# Tuning a minibinder against a viral pyrophosphohydrolase

A lysine sits in a surface loop of our target, a pyrophosphohydrolase from Megamimivirinae, and the starting minibinder meets it with hydrogen bonds from its own backbone. Nothing here is measured in a lab: structures and binding outcomes alike are computed predictions.

Target sequence: MSNNKTNFQLVGVFNKVFGHPVNTRPQTNIFTEKPNEVKLRFNLIKEEFMELQDGVEKSDMTEIADALGDLLYVVYGMGHVFGLDLDEVFNRVHVSNMSKLCENELQAQETIEYYKTLSGFENVNVGYRPSLEVPGQFVVYNIDTGKILKSKYFKLPNFADLVN

Starting binder: MTLQEIFDKALANLQKENKDYAEGDSFTILPLTELEQSVANKLEQFKKNGEESDESDFTDDELEVIYKVAQ

Computed backbone of the complex, before any changes:
Amino acid sequence: MSNNKTNFQLVGVFNKVFGHPVNTRPQTNIFTEKPNEVKLRFNLIKEEFMELQDGVEKSDMTEIADALGDLLYVVYGMGHVFGLDLDEVFNRVHVSNMSKLCENELQAQETIEYYKTLSGFENVNVGYRPSLEVPGQFVVYNIDTGKILKSKYFKLPNFADLVN
Amino acid sequence: MTLQEIFDKALANLQKENKDYAEGDSFTILPLTELEQSVANKLEQFKKNGEESDESDFTDDELEVIYKVAQ
């Protein structure tokens, strides 16, 4: 329990040890006060993406694994520089993505009724099925194409308290 | 483009945004605003009824949406 740091926290330790910024509050003035830091942090991500691209082009699983790991590292590094709690940001993104599913059958039925009123969907055959992957939840989908449709109760992530 | 062609394009684009939102995997795709949804519903109703429409059928705010989404 007490030894189980998240990846974001581990990168924070690295930043502290090597003298890189670890900010606990959003750095809203960073674009004007430290534009070179912003540029540096963006370029670190770009460089690792280019290494990932190269690995994919070569079909090199080792290079892909290394580039993906380094991408995580530099992304979390940028989070510490900007003062963005990426553990919480990721959690909110995940909760939002999972809210594409309906929490119960009533929500699925209400979602079907919602699509009947949505412009462009009147002739779309909308159904639902239980999700085997997430027991107790339901998938609303286009019966004819198989495409999954968002629940009426889908929620966008809200970061306002994390970025102000 | 004719006025009706502009209206048809606006409706198609608004319906595509609804489809992209409903089917999208990205959390960055936003739903239509209430005004945009109202415009889509009105344009769709005219089209379903086989009715031509003109600028007098819309408020200034609705026309702004139509011309913006039509390009």

That lysine is the target's Lys150, held by binder Tyr21, Ala22 and Gly24, where helix 1 runs into a loop. Binder Gln15, Asn18 and Lys19 in helix 1, with Glu44 and Lys48 in helix 2, face another target loop running from Leu118 to Glu122.

Each variant mutates the parent, meaning the best design so far, and is compared with it. Residues numbered up to 71 below are the binder's, and higher numbers are the target's.

## 1. Positions 21 and 23

Does mutating tyrosine 21 to threonine and glutamate 23 to tryptophan give the target a stronger partner?

Result: No, a weaker one is predicted. In the parent, Tyr21 rests against the target's Lys150 and Phe154, and Glu23 against Lys147 and Leu149. Losing one ring or adding a bulkier one may spoil that fit, but the variant has no reliable pose to inspect.

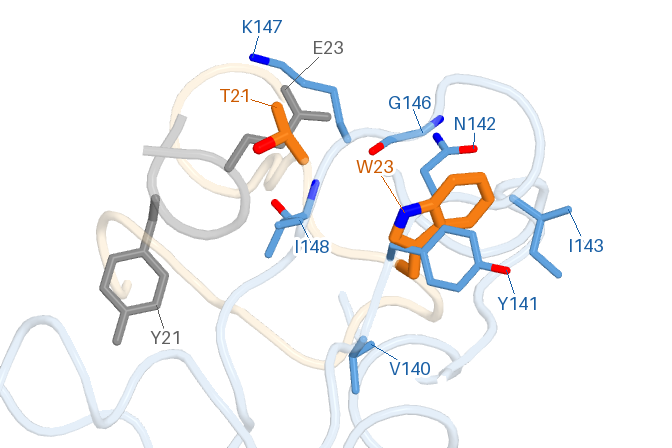
Tyrosine 21 to threonine and glutamate 23 to tryptophan, overlaid on the parent's pose near target Lys147 and Ile148, with old side chains gray, new ones orange and target residues blue. Each close-up shows one of several predicted models, with close polar atoms joined by dashes; only those that persist from model to model count as bonds in the text.

## 2. Positions 15, 18, 27 and 44

True or false: glutamine 15 to glutamate, asparagine 18 to phenylalanine, phenylalanine 27 to aspartate and glutamate 44 to tyrosine would favor binding.

Result: False; they are predicted to disfavor it. Gln15, Asn18 and Glu44 all hydrogen-bond to the target's Ser119, so replacing them together may release that loop. Where the variant sits is uncertain.

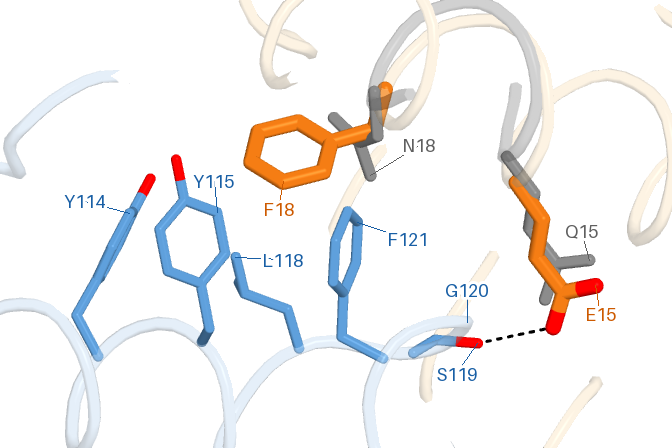
Glutamine 15 to glutamate and asparagine 18 to phenylalanine beside target Leu118, Ser119 and Gly120.

## 3. Positions 18 and 27

What is the expected outcome of just asparagine 18 to phenylalanine and phenylalanine 27 to aspartate?

Result: Probably diminished binding. No dependable pose emerges, and either mutation could be responsible. Phenylalanine cannot reproduce Asn18's hydrogen bond to the Ser119 backbone, while aspartate puts a charge where Phe27 covers the target's hydrophobic Val93.

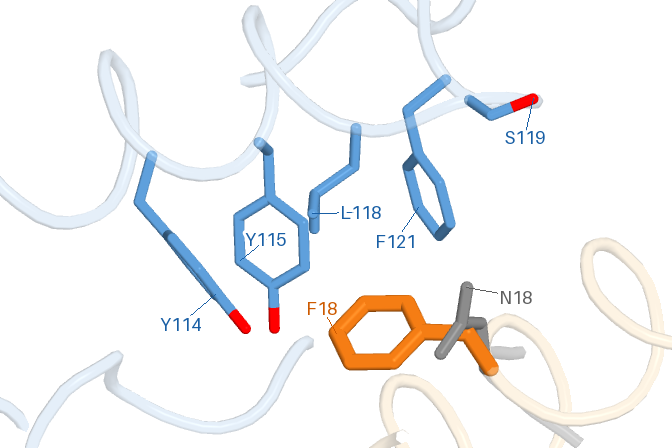
Asparagine 18 to phenylalanine near target Tyr115, Leu118 and Ser119.

## 4. Positions 37 and 44

Do glutamine 37 to glutamate and glutamate 44 to tyrosine, both in helix 2, make a stronger partner?

Result: No, a weaker one, by prediction. Gln37 only grazes the target's Leu118 and Ser119, whereas Glu44 hydrogen-bonds to Ser119. Losing that bond may matter, although the variant cannot be placed well enough to tell.

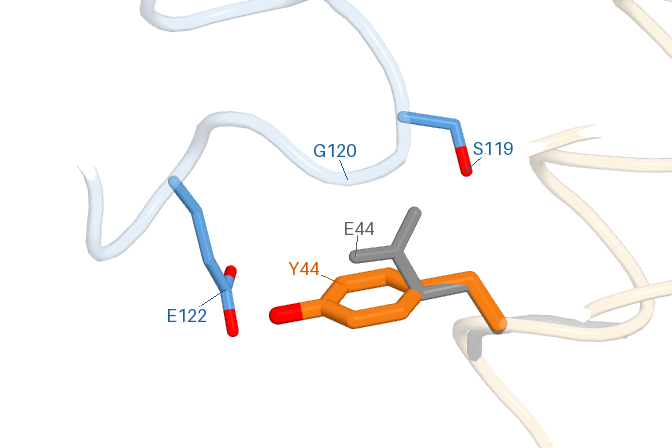
Glutamate 44 to tyrosine, overlaid on the parent's pose near target Ser119 and Glu122.

## 5. Positions 19 and 40

True or false: lysine 19 to phenylalanine and alanine 40 to tyrosine would favor binding.

Result: False; modelled binding weakens. Lys19 lies against the target's Phe121, and Ala40 in helix 2 just reaches Ser119. The new rings may crowd this loop, but there is no trustworthy pose to confirm it.

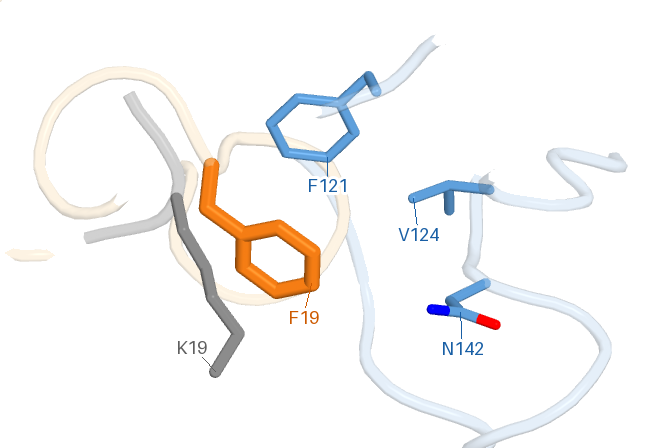
Lysine 19 to phenylalanine, overlaid on the parent's pose near target Phe121 and Val124.

## 6. Positions 26, 27, 33 and 44

What should we expect from serine 26 to phenylalanine, phenylalanine 27 to histidine, threonine 33 to serine and glutamate 44 to tyrosine?

Result: Probably improved binding, and this becomes the parent. Where Ser26 had no lasting contact, Phe26 leans on the target's Asn97 and hydrogen-bonds to Lys150 through its backbone. His27 trades the Val93 contact for Phe154 and Pro157, and its backbone bonds to Asn97. Nearby, the Glu23 backbone gains a bond to Lys100, and Leu30 meets Leu156. Ser33 stays off the interface.

Tyr44 lies against the target's Glu122, plausibly relieving repulsion between two glutamates. The gains apparently outweigh losing the Ser119 bonds from positions 15 and 44 and some packing by Tyr21 and Lys48, though no single mutation can take the credit.

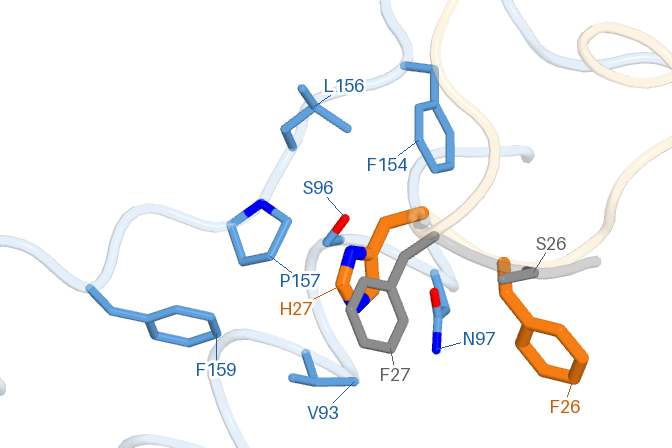
Serine 26 to phenylalanine and phenylalanine 27 to histidine near target Asn97, Phe154 and Pro157.

## 7. Positions 18, 24, 27 and 65

Do asparagine 18 to phenylalanine, glycine 24 to serine, histidine 27 to aspartate and valine 65 to isoleucine make a stronger partner?

Result: No, a far weaker one is predicted, with no settled pose. Likely costs are Asn18's bond to Ser119 and His27's fit against Phe154 and Pro157, a nonpolar surface ill suited to aspartate. Gly24 binds through its backbone, and Val65 in helix 3 makes no stable contact.

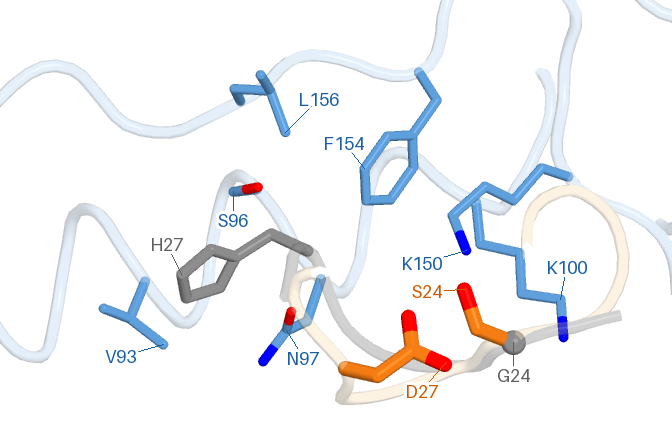
Histidine 27 to aspartate and glycine 24 to serine, overlaid on the parent's pose near target Asn97, Lys100 and Phe154.

## 8. Positions 24 and 37

True or false: glycine 24 to serine and glutamine 37 to glutamate would favor binding.

Result: True, as predicted binding improves, and both carry forward. Ser24 keeps glycine's backbone bonds to the target's Lys100 and Lys150. Glu37 turns a glancing contact into hydrogen bonds with Ser119's backbone and side chain, a natural job for a carboxylate, though Phe26 slips off Asn97. Both mutations also appear in earlier losing variants, so their company seems to matter.

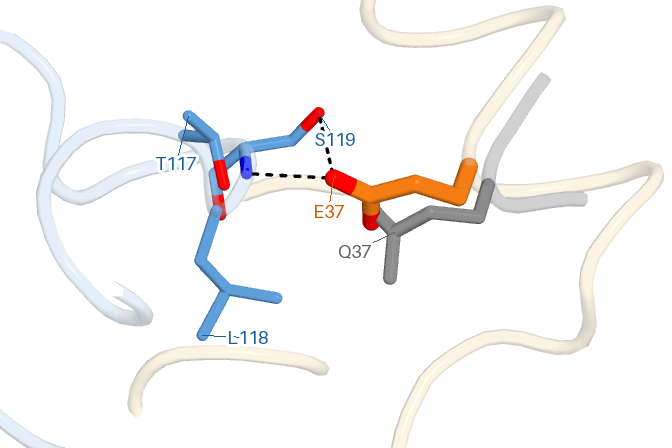
Glutamine 37 to glutamate beside target Thr117, Leu118 and Ser119.

## 9. Positions 19, 20 and 69

What is the expected outcome of lysine 19 to glutamine, aspartate 20 to glutamate and valine 69 to phenylalanine?

Result: Probably unchanged binding, so the parent stays. Lys19 now only brushes the target's Phe121, whereas Gln19 settles against it and bonds to the Gly120 backbone. Gln15 also gains a bond to Glu122, while positions 20 and 69 remain unengaged. The extra contacts bring no clear benefit.

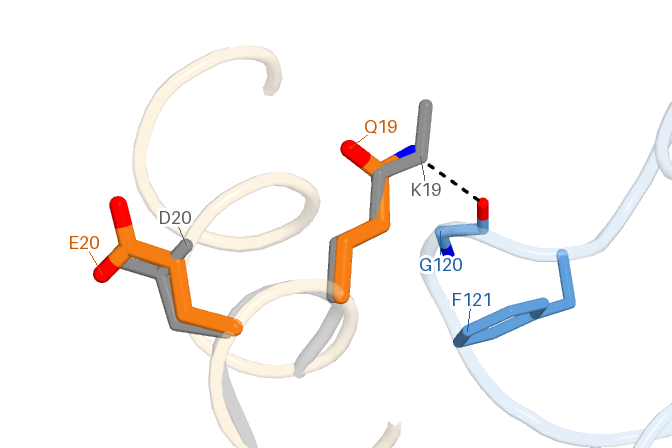
Lysine 19 to glutamine and aspartate 20 to glutamate, with target Gly120 and Phe121.

## 10. Positions 22 and 37

Do alanine 22 to valine and glutamate 37 to tyrosine give the target a stronger partner?

Result: No, a much weaker one in the model. Val22 keeps alanine's contacts and adds the target's Leu149, but Tyr37 lets go of Ser119. Asn18 also loses Leu118 and Ser119, and Phe26 its bond to Lys150. New contacts from Gln15, Tyr21 and Tyr44 do not compensate. The missing carboxylate, the extra bulk or both may shift the binder.

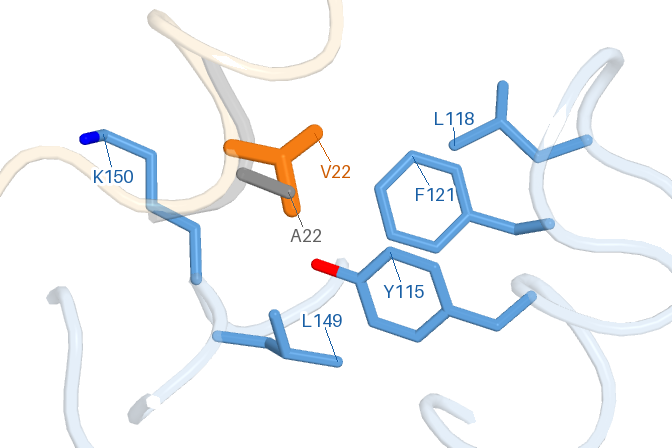
Alanine 22 to valine among target Tyr115, Phe121 and Leu149.

## 11. Positions 19 and 46

True or false: lysine 19 to glutamine and phenylalanine 46 to lysine would favor binding.

Result: False; predicted binding is about the same, and neither is kept. Gln19 again bonds to the target's Gly120, and Gln15 to Glu122. Position 46 in helix 2 has no lasting target contact with either side chain, which may be why such a drastic swap is tolerated.

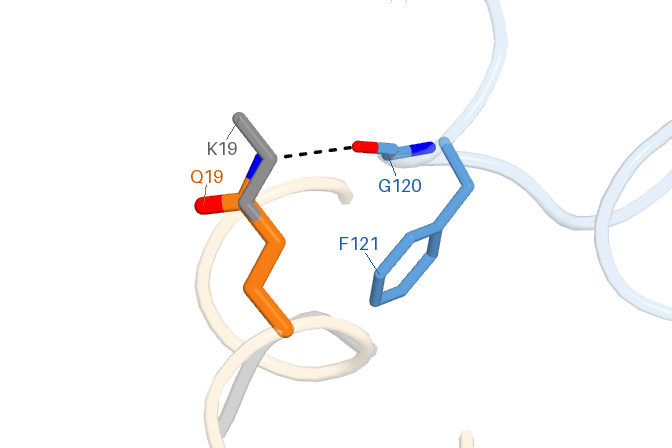
Lysine 19 to glutamine beside target Gly120 and Phe121.

## 12. Positions 19 and 28

What should we expect from lysine 19 to glutamine with threonine 28 to serine?

Result: Probably unchanged binding, leaving the parent in place. Gln19 makes the same contacts with the target's Gly120 and Phe121. The loop mutation merely removes a methyl group from a residue outside the interface.

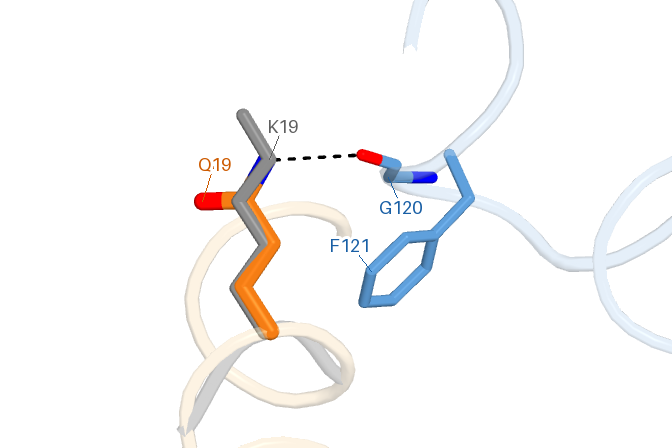
Lysine 19 to glutamine, shown with target Gly120 and Phe121.

## 13. Positions 19, 26 and 44

Do lysine 19 to glutamine, phenylalanine 26 to serine and tyrosine 44 to arginine make a stronger partner?

Result: No, a weaker one is expected. Gln19 makes its usual contacts, and Arg44 forms a salt bridge with the target's Glu122. However, position 26 loses its backbone bond to Lys150, Glu23 and Ser24 lose theirs to Lys100, and His27 now bonds to Asn97 through its side chain instead. Phe26 may help shape the loop so that its backbone faces those lysines.

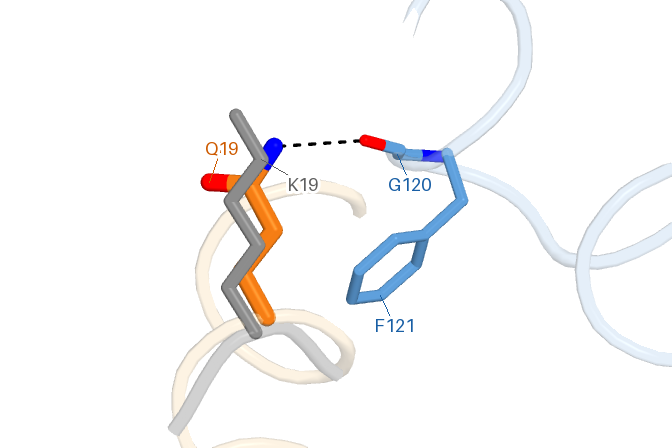
Lysine 19 to glutamine near target Gly120 and Phe121.

## 14. Positions 19, 41 and 69

True or false: lysine 19 to glutamine, asparagine 41 to phenylalanine and valine 69 to phenylalanine would favor binding.

Result: True by prediction, and all three join the parent. The Gln19 bond to Gly120 and the Gln15 bond to Glu122 return, while Phe69 stays unengaged. Comparison with variant 9 points toward Phe41 without isolating it. Yet Phe41, like the asparagine before it, only skims the target's Ser119, so the contacts do not explain the gain.

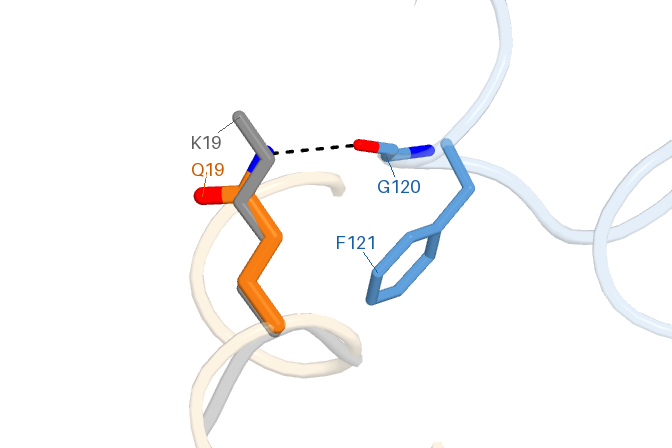
Lysine 19 to glutamine alongside target Gly120 and Phe121.

## 15. Positions 18, 24 and 44

What is the expected outcome of asparagine 18 to glutamate, serine 24 to aspartate and tyrosine 44 to arginine?

Result: Probably greatly diminished binding, without a reliable pose. Unlike asparagine, glutamate has no side-chain hydrogen to donate, which may break the bond to the target's Ser119 backbone. Asp24 could also distort the loop beside Lys100 and Lys150 despite its complementary charge, and Arg44 replaces the ring resting on Glu122.

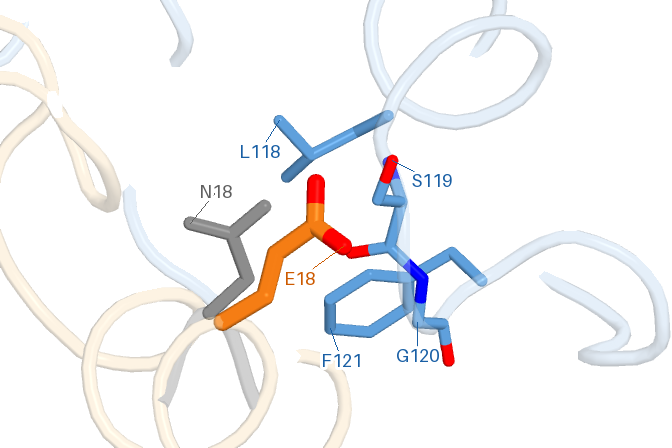
Asparagine 18 to glutamate, overlaid on the parent's pose near target Leu118 and Ser119.

## 16. Positions 15, 18, 25 and 26

Do glutamine 15 to threonine, asparagine 18 to leucine, aspartate 25 to isoleucine and phenylalanine 26 to glutamine make a stronger partner?

Result: No, a far weaker one is predicted, and its placement is unclear. The parent's Gln15 and Asn18 hydrogen-bond to Glu122 and Ser119, Asp25 forms a salt bridge with Lys100, and the Phe26 backbone holds Lys150. Leucine and isoleucine cannot supply polar side-chain links, a likely part of the cost.

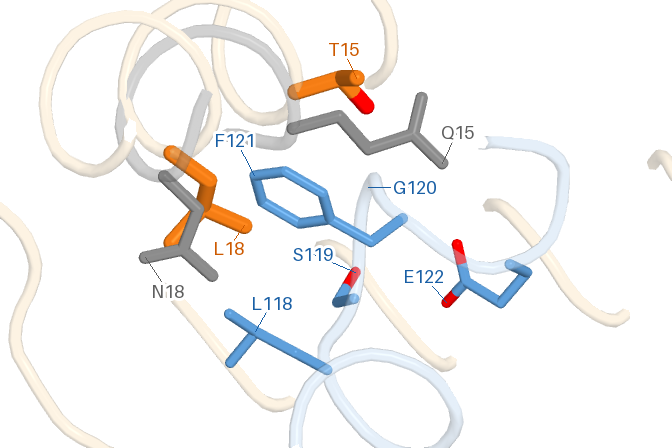
Glutamine 15 to threonine and asparagine 18 to leucine near target Ser119, Gly120 and Glu122.

## 17. Positions 19 and 23

True or false: glutamine 19 to aspartate and glutamate 23 to asparagine would favor binding.

Result: False; computed binding falls sharply, and no convincing pose remains. Both side chains get shorter. Asp19 may be unable to keep glutamine's bond to the target's Gly120 backbone, while Asn23 gives up a negative charge beside Lys147.

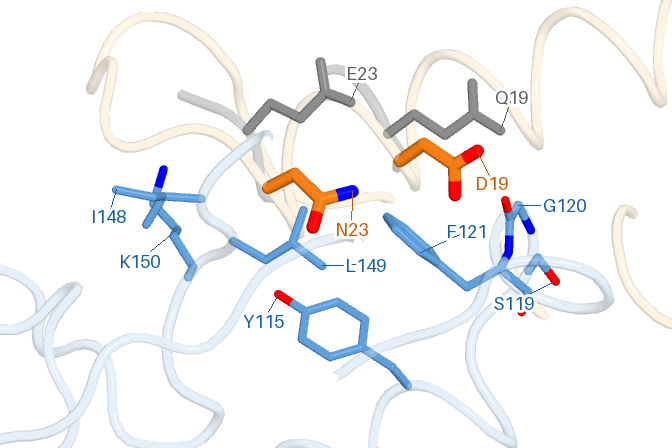
Glutamine 19 to aspartate and glutamate 23 to asparagine, overlaid on the parent's pose near target Gly120, Phe121 and Leu149.

## 18. Positions 18, 19 and 22

What should we expect from asparagine 18 to phenylalanine, glutamine 19 to leucine and alanine 22 to leucine?

Result: Probably much weaker binding, with an uncertain pose. Hydrophobic side chains cannot replace the amides bonding to the target's Ser119 and Gly120. Leucine may also be too large for Ala22's place against Tyr115 and Phe121.

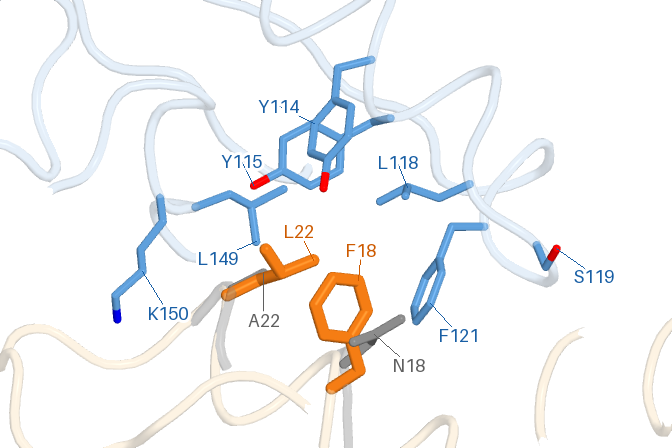
Alanine 22 to leucine and asparagine 18 to phenylalanine near target Tyr115, Leu118 and Phe121.

## 19. Positions 22 and 27

Do alanine 22 to valine and histidine 27 to aspartate give the target a stronger partner?

Result: No, a far weaker one is predicted, with no clear docking position. Valine adds bulk where the binder's backbone pairs with that of Lys150, and aspartate removes the ring lying on Phe154 and Pro157. Either could hurt, but neither is tested alone.

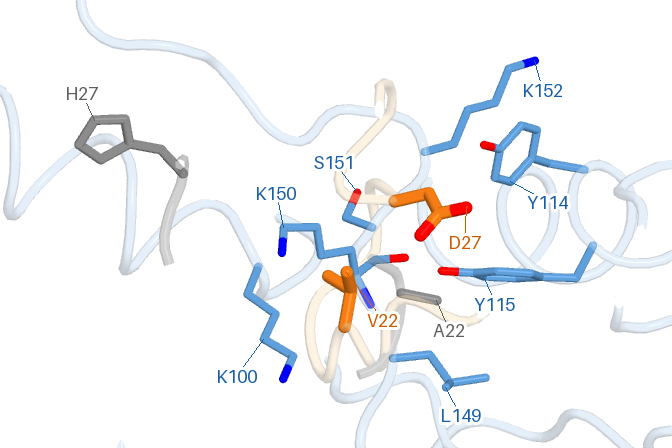
Alanine 22 to valine and histidine 27 to aspartate, overlaid on the parent's pose near target Tyr115, Leu149 and Lys150.

## What this target wants

Variant 14 is the best design overall, with a confidently modelled interface and far better predicted binding than the start.

Final binder: MTLQEIFDKALANLQKENQDYAESDFHTILPLSELEESVAFKLYQFKKNGEESDESDFTDDELEVIYKFAQ

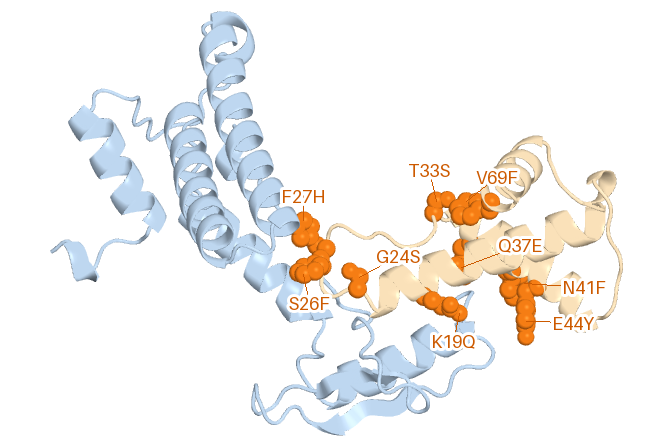
The final complex, with the target pale blue, the binder pale orange and side chains that differ from the start as orange spheres.

The predictions favor a binder whose backbone, from Tyr21 to His27, hydrogen-bonds to the target's Lys150, Lys100 and Asn97. The preferred side chains along this stretch are a small alanine at 22, glutamate at 23 beside Lys147, serine at 24 and aspartate at 25 to pair with Lys100. Phenylalanine at 26 may support the loop's shape, and histidine at 27 covers Phe154 and Pro157.

Against the target loop from Leu118 to Glu122, they favor mostly polar partners: amides at binder positions 15, 18 and 19, glutamate at 37 for Ser119, and tyrosine at 44 against Glu122. Lysine serves about as well at 19, and Phe41 accompanies an unexplained gain.

They disfavor variants that replace Asn18 or Glu23, enlarge Ala22, or put aspartate at 27 or arginine at 44, although these changes always come with others. Above all, the predictions favor keeping the hydrogen bonds to both target regions over trading them for extra hydrophobic bulk or a new salt bridge.